The target was the cold shock-like protein CspC from Bacteroidota.

Target sequence: MKKYFNTITIIMNTGKVKFFNESKGFGFIIDNESSKEYFVHITGLIDEIREDDEVTFDLKEGRKGLNAVNVKVV

Starting nanobody, numbered sequentially along the chain: QVQLVESGGGLVQAGGSLRLSCAASGFTVSDYNMYWYRQAPGKEREWVAAIFFKGDSTRYADSVKGRFTISRDNAKNTVYLQMNSLKPEDTAVYYCNVIIYPGSSTEDSYWGQGTQVTVSA

Predicted complex (target, then binder):
């Protein structure tokens, strides 16, 4: 789907960083569509993030539910 | 084929230093974020350090901040962990890690075999 963007609407997860604690290596992202909060670990980041950054991300099942991964700043 | 090979572990007295190396093949270390993890017996693997490929910025877990330094030598395709002021609590197998996203999957997480670090009192 993501490689065929000129023919279809590309659907991707977007959100805003609620916070990221660099010394603990985690934070939360608020999904723009659902308003759900997703945990993000530092190893899920492509880019460094800060509070209020707009991001794209994927969801992956973790120990305590869905985690944000492959997180990139827009 | 992606491969990570850790080396440099050993037995050291508390207060001592070690430098771990992670030789990478099958990808270019300067294109990816790289991580060190460790796992003590009976515990879950825990994140230790990260180096971001954009700008080479580094981040550390609280337990090692100020004592450990992650770095890389892009010409040697190698990542390092300099460990100073070692404590018995740092005793663990240390793993190098890279995550490669060929589409949007995090299932492409690659690990080395690990290198044992033992810190005696």
């Amino acid at each position: 789907m993501k490689k065929y963007f000129n023919t279809i609407t590309i659907i991707m997860n977007t959100g805003k960083v609620k916070f990221f604690n660099e010394s603990k290596g985690f934070g939360f992202i608020i999904d723009n569509e659902s308003s759900k909060e997703y945990f993000v670990h530092i190893t899920g980041l492509i880019d460094e993030i800060r509070e209020d950054d707009e991001v794209t991300f994927d969801l992956k099942e973790g120990r305590k539910g869905l985690n944000a991964v492959n997180v990139k700043v827009v | 084929q992606v491969q990570l090979v850790e080396s440099g572990g050993g037995l050291v007295q508390a207060g001592g230093s070690l430098r771990l190396s992670c030789a990478a093949s099958g990808f270019t270390v300067s294109d990816y974020n790289m991580y060190w993890y460790r796992q003590a017996p009976g515990k879950e693997r825990e994140w230790v350090a990260a180096i971001f490929f954009k700008g080479d910025s580094t981040r550390y877990a609280d337990s090692v901040k100020g004592r450990f330094t992650i770095s890389r030598d892009n010409a040697k395709n190698t990542v390092y962990l300099q460990m100073n002021s070692l404590k018995p609590e740092d005793t663990a197998v240390y793993y190098c890690n890279v995550i490669i996203y060929p589409g949007s999957s995090t299932e492409d997480s690659y690990w080395g075999q690990g290198t044992q670090v033992t810190v005696s009192a």

All structures and outcomes here were computed by a model, and none was tested experimentally.

The first round changed the binder's tyrosine 35 to isoleucine, phenylalanine 52 to tyrosine and threonine 106 to glutamate. The predicted effect was strongly negative. Tyr35, in CDR1, had rested on the target's Thr43, and Phe52, in CDR2, on its Ile42, Leu45, Asp47 and Glu48; Thr106, in CDR3, had no stable partner. The variant could not be placed reliably, and no single substitution could be blamed.

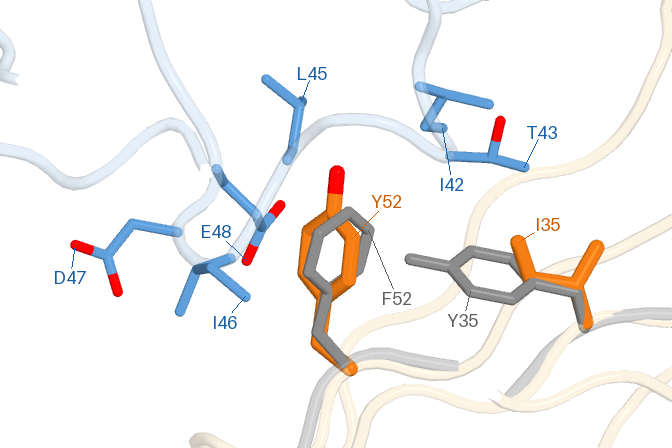
Tyrosine 35 to isoleucine and phenylalanine 52 to tyrosine, overlaid on the earlier pose, with old side chains gray, new ones orange and target residues, including Ile42, Thr43 and Leu45, blue. Throughout, dashed lines are the polar contacts of just the one model drawn; the description keeps to bonds found in a majority of the models.

Changing phenylalanine 52 to glutamate alone was computed to be highly unfavorable. No dependable pose emerged. A carboxylate probably suited neither the target's greasy Ile42 and Leu45 nor its acidic Asp47 and Glu48.

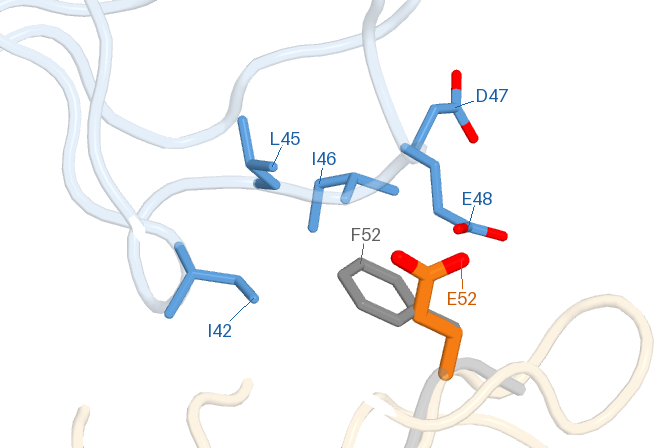
Phenylalanine 52 to glutamate, overlaid on the earlier pose, beside target Ile42, Leu45, Asp47 and Glu48.

With arginine 59 changed to tyrosine in CDR2, the nanobody was predicted to bind more tightly. Arginine had formed salt bridges with the target's Glu22 and Glu48. Tyrosine gave these up but kept the packing on Glu22 and Ile42, and both lay against Glu48 and hydrogen-bonded to it. A rigid ring with a hydroxyl apparently served better than a flexible charge. This design became the template for further substitutions.

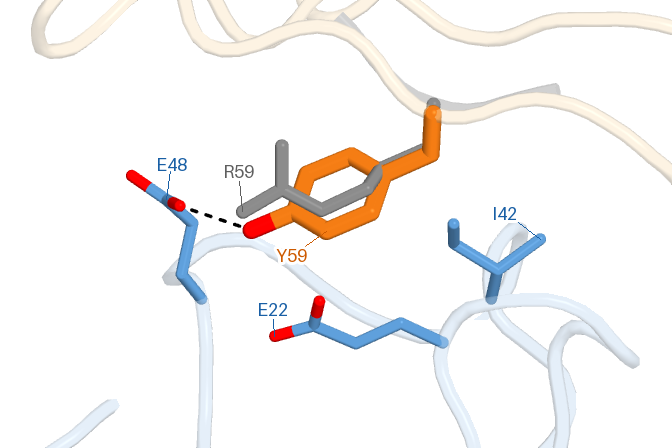
Arginine 59 to tyrosine, with target Glu22, Ile42 and Glu48.

Nearby, serine 57 to tyrosine had a negative predicted effect. The serine had hydrogen-bonded to the target's Glu48, whereas the ring merely leaned on it, apparently a poor exchange.

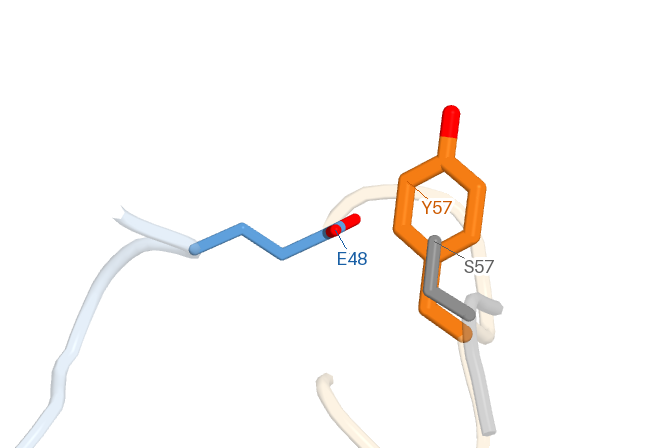
Serine 57 to tyrosine, with target Glu48.

The next round combined tyrosine 59 to tryptophan with two CDR3 substitutions, serine 105 to asparagine and glutamate 107 to tryptophan. It was computed to be unfavorable. Trp59 reached further, to the target's Phe20 and Leu45, but lost the hydrogen bond to Glu48. Trp107 lay on the target's Lys60 and Val69 at the expense of a salt bridge to Lys60, and Asn105 found no partner. The broader packing may not have repaid the lost polar bonds.

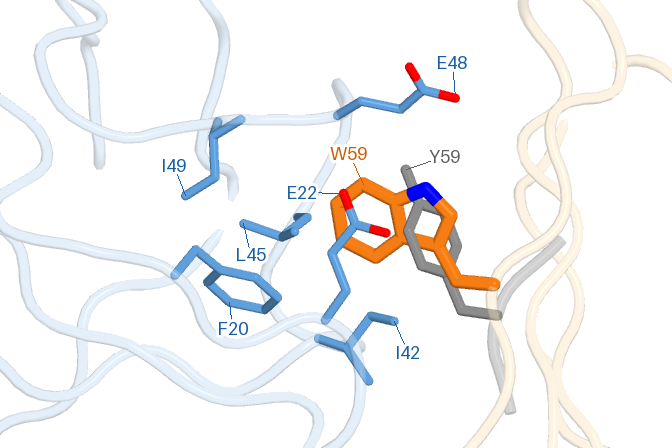
Tyrosine 59 to tryptophan, with target Phe20, Glu22, Ile42, Leu45 and Glu48.

A variant changing aspartate 56 to glycine, tyrosine 59 to arginine and glutamate 107 to tyrosine was predicted to bind more weakly. Position 56, in CDR2, made no lasting contact either way, and Tyr107 traded the salt bridge with the target's Lys60 for packing on Lys60 and Val69. Arg59 recovered its salt bridges, but undoing the earlier gain could have been enough to explain the result.

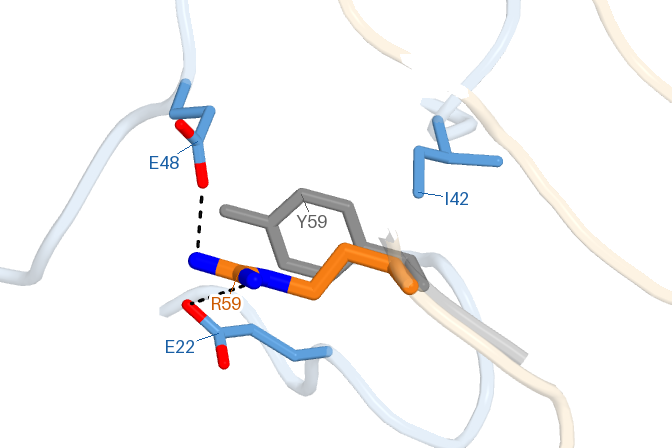
Tyrosine 59 to arginine, with target Glu22, Ile42 and Glu48.

Tyrosine 59 to arginine was then combined with serine 105 to proline and threonine 106 to aspartate, and the predicted effect was negative. Pro105 only grazed the target's Lys60, and Asp106 held nothing. Arg59 again replaced the tyrosine's contacts on Glu48 with a salt bridge, while the framework's Asp62 lost its salt bridge to the target's Lys24.

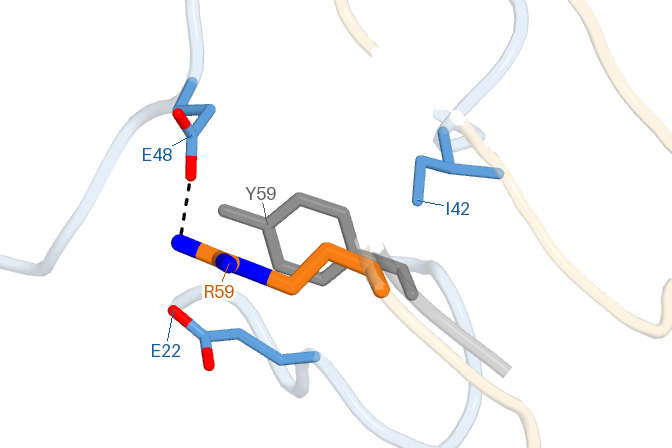
Tyrosine 59 to arginine, beside target Glu22, Ile42 and Glu48.

Together, tyrosine 59 to arginine, isoleucine 99 to glycine and glutamate 107 to tyrosine were computed to be unfavorable. Arg59 and Tyr107 behaved as before. Glycine removed the CDR3 side chain that had covered the target's Thr43, and the binder's Tyr101 lost both its hydrogen bond to the Thr43 backbone and its contact with Ile46. The loop may have loosened, although the glycine's share could not be separated.

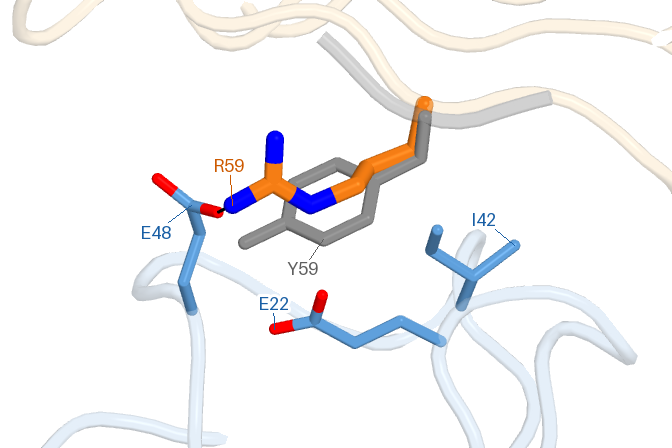
Tyrosine 59 to arginine, shown against target Glu22, Ile42 and Glu48.

Phenylalanine 52 to leucine gave a nanobody predicted to bind much more weakly. The ring had spanned the target's Ile42 and the stretch from Leu45 to Glu48, but leucine touched only Glu48. The binder's Tyr101 also lost its backbone hydrogen bond. Hydrophobicity alone was apparently insufficient here.

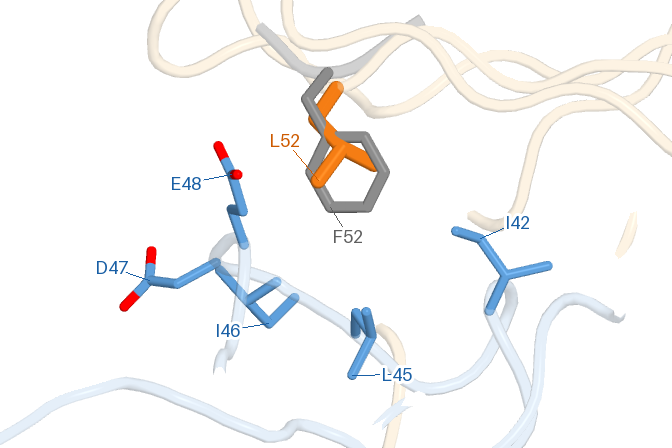
Phenylalanine 52 to leucine, with target Ile42 and Leu45 through Glu48.

For phenylalanine 52 to tryptophan, the predicted effect was sharply negative. The complex could not be modelled with confidence. The larger indole may not have fitted where the phenyl ring had met the target's Ile42 and Leu45.

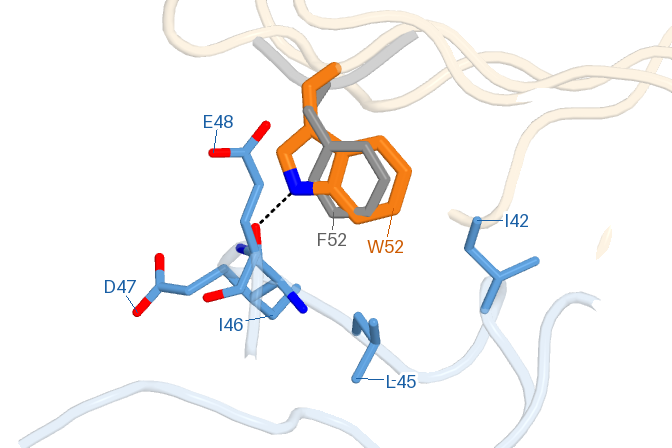
Phenylalanine 52 to tryptophan, with target Ile42 and Leu45 through Glu48.

In CDR3, isoleucine 99 to methionine, proline 102 to serine and serine 105 to alanine were jointly computed to be favorable. Met99 covered the target's Thr43 as isoleucine had, and neither Ser102 nor Ala105 made steady contact. Elsewhere, the binder's Tyr35 gained packing on Ile42 and its Trp47 on Lys24, while Asp62 lost packing on Ser23. The interface may have settled differently, but the contacts singled out no substitution. All three were carried into the new template.

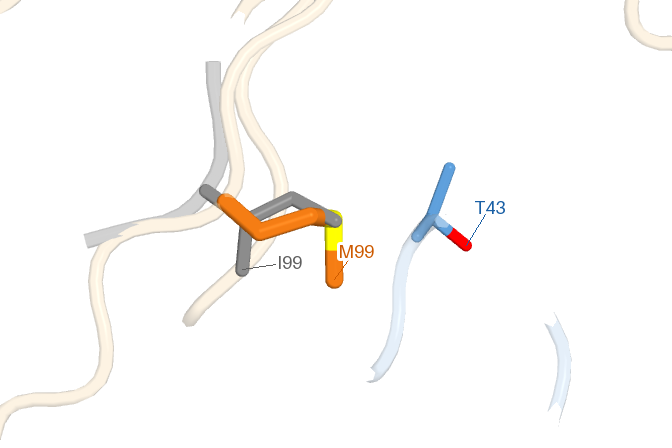
Isoleucine 99 to methionine, with target Thr43.

The following round changed asparagine 33 to leucine, phenylalanine 53 to tyrosine and aspartate 108 to arginine, with a strongly negative predicted effect. No reliable pose was found. Asn33, in CDR1, had hydrogen-bonded to the backbone of the target's Leu45 and Ile46, which a leucine side chain cannot do. Phe53 and Asp108 had only brushed the target, making the asparagine the likeliest, though unproven, source of the loss.

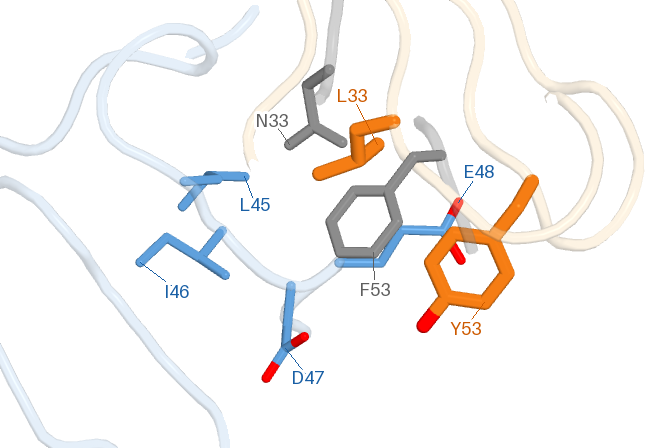
Asparagine 33 to leucine and phenylalanine 53 to tyrosine, with target Leu45 through Glu48.

Changing serine 57 to isoleucine, tyrosine 59 to leucine and tyrosine 101 to aspartate was computed to be very unfavorable. The placement became uncertain. These substitutions removed the hydroxyls that had bonded to the target's Glu48 and the Thr43 backbone, along with the rings that had covered its Ile42 and Ile46. Any of those losses could have contributed.

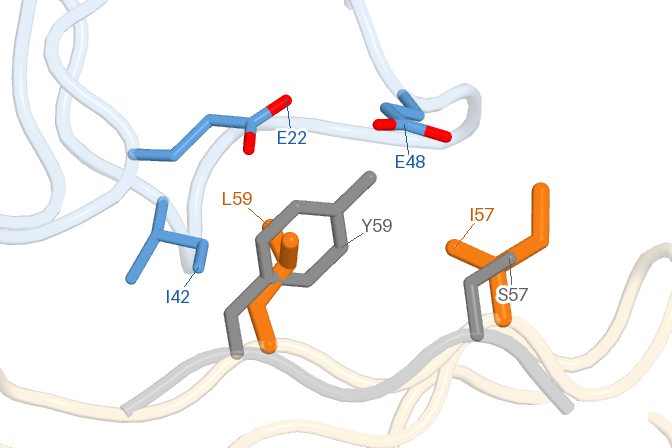
Serine 57 to isoleucine and tyrosine 59 to leucine, with target Glu22, Ile42 and Glu48.

With serine 57 changed to arginine, the binder was predicted to bind far more weakly. Arginine did form a salt bridge with the target's Glu48, but the binder's Ala50 lost contact with Ile42. Taken with the tyrosine result, this suggested that bulk at position 57 was unwelcome even when the charge was complementary.

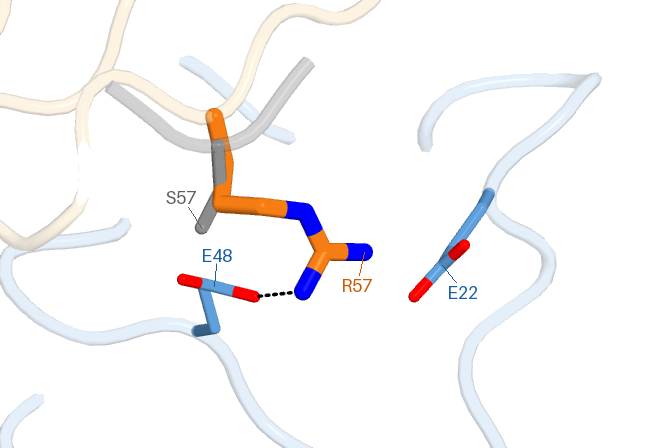
Serine 57 to arginine, with target Glu22 and Glu48.

Phenylalanine 52 to asparagine was computed to be strongly unfavorable. It yielded no trustworthy pose, presumably because a small polar amide could not replace the ring against the target's Ile42 and Leu45.

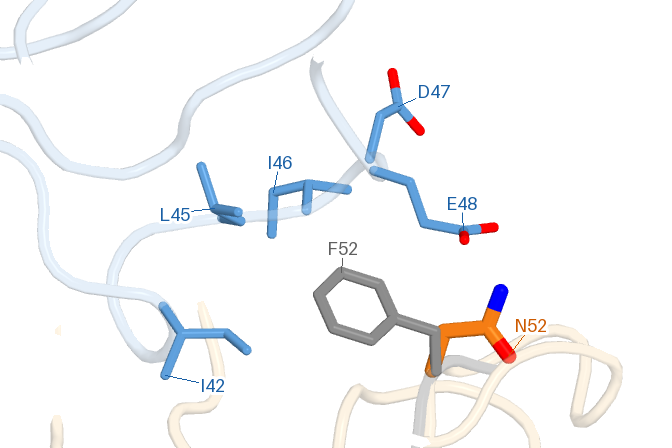
Phenylalanine 52 to asparagine, overlaid on the earlier pose, with target Ile42 and Leu45 through Glu48.

The predicted effect of tyrosine 59 to glutamate was large and negative. Glutamate still touched the target's Glu22 and Ile42, but it lost the hydrogen bond to Glu48 and put a negative charge close to both target glutamates. Repulsion was the likely cause.

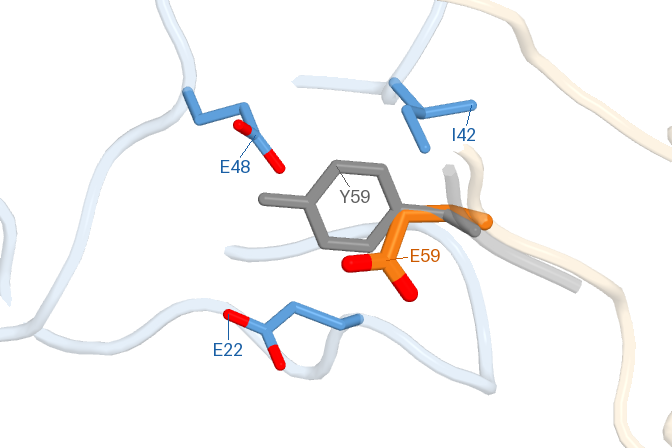
Tyrosine 59 to glutamate, with target Glu22, Ile42 and Glu48.

Changing tyrosine 101 to glycine left the nanobody predicted to bind much more weakly. The tyrosine had hydrogen-bonded to the target's Thr43 backbone and lain across Ile46, Val69 and Asn70; glycine kept none of this. The binder's Tyr35 also came away from Ile42, and its Trp47 from Lys24, suggesting that Tyr101 had steadied the wider interface.

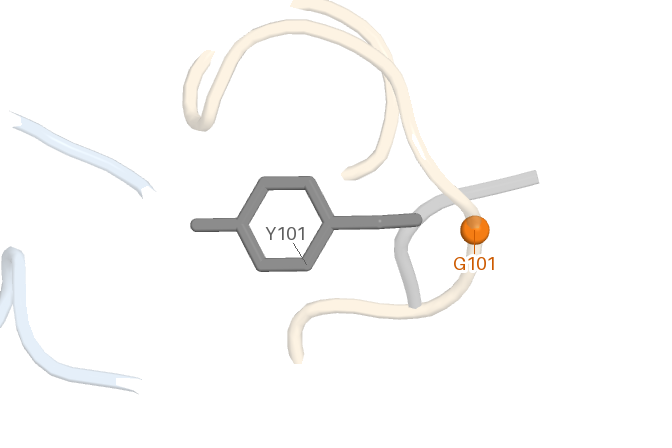
Tyrosine 101 to glycine, with the old binder overlaid on the new pose and no target residue near enough to draw.

Phenylalanine 52 to methionine was computed to be highly unfavorable. Like leucine, methionine kept only the contact with the target's Glu48. The site seemed to require the particular size and flat shape of a phenyl ring.

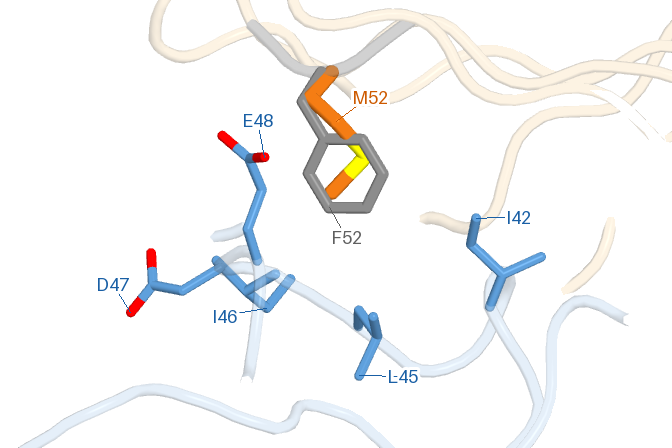
Phenylalanine 52 to methionine, with target Ile42 and Leu45 through Glu48.

Another round changed tyrosine 35 to leucine, asparagine 97 to phenylalanine and aspartate 108 to proline, and the predicted effect was negative. Leu35 still touched the target's Thr43 but lost the packing and backbone hydrogen bond at Ile42. In CDR3, Phe97 added packing on Thr43, Pro108 made no stable contact, and Tyr101 lost its bond to the Thr43 backbone. The added hydrophobic contact apparently did not offset the missing hydrogen bonds.

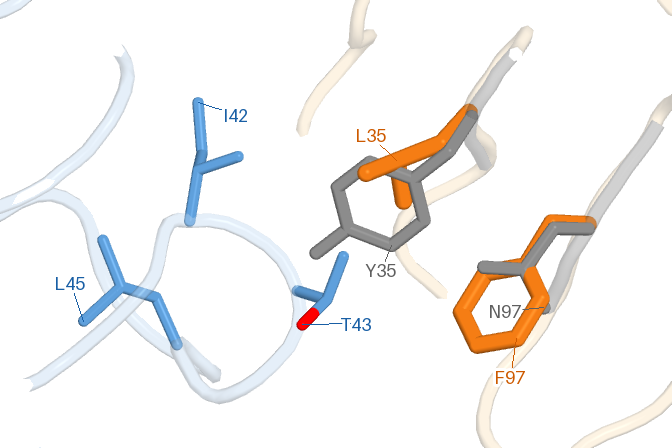
Tyrosine 35 to leucine and asparagine 97 to phenylalanine, with target Ile42, Thr43 and Leu45.

The best design overall carried arginine 59 to tyrosine, isoleucine 99 to methionine, proline 102 to serine and serine 105 to alanine. It was predicted to bind much more tightly than the starting nanobody, with moderate confidence in the modelled interface.

Final sequence: QVQLVESGGGLVQAGGSLRLSCAASGFTVSDYNMYWYRQAPGKEREWVAAIFFKGDSTYYADSVKGRFTISRDNAKNTVYLQMNSLKPEDTAVYYCNVMIYSGSATEDSYWGQGTQVTVSA

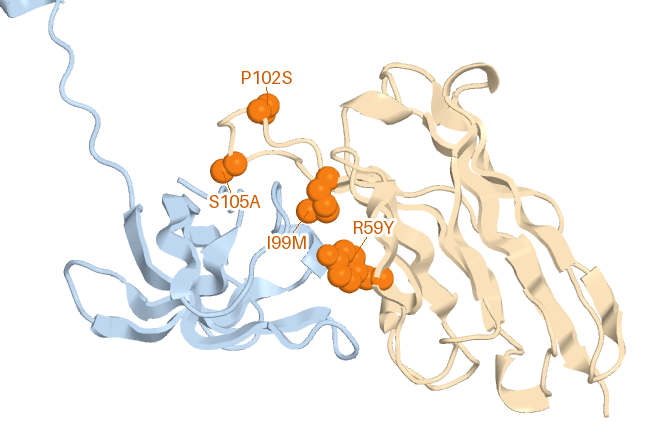
The final complex, with the target pale blue, the binder pale orange and side chains differing from the start as orange spheres.

The predictions favored a binder that covered the target from Ile42 to Glu48 with well-fitted rings and neutral hydrogen bonds. On the binder, they favored phenylalanine at 52 against Ile42 and Leu45, tyrosine at 59 and a small serine at 57 bonding to Glu48, and tyrosine at 101 bridging the Thr43 backbone and Ile46. With less direct evidence, they supported Asn33 and Tyr35 bonding to the target's backbone and a hydrophobic side chain at 99 over Thr43. The binder's Tyr37, Trp47 and Ala50 completed the packing, while its Glu44, Lys54 and Asp62 paired with the target's Arg63, Asp47 and Lys24; none of these was varied.

The predictions disfavored every replacement tried for Phe52, bulk at 57, negative charge facing the target's acidic residues, and removal of the Tyr101 ring. They also preferred a close fit with hydrogen bonds to extra salt bridges with Glu22 or Glu48.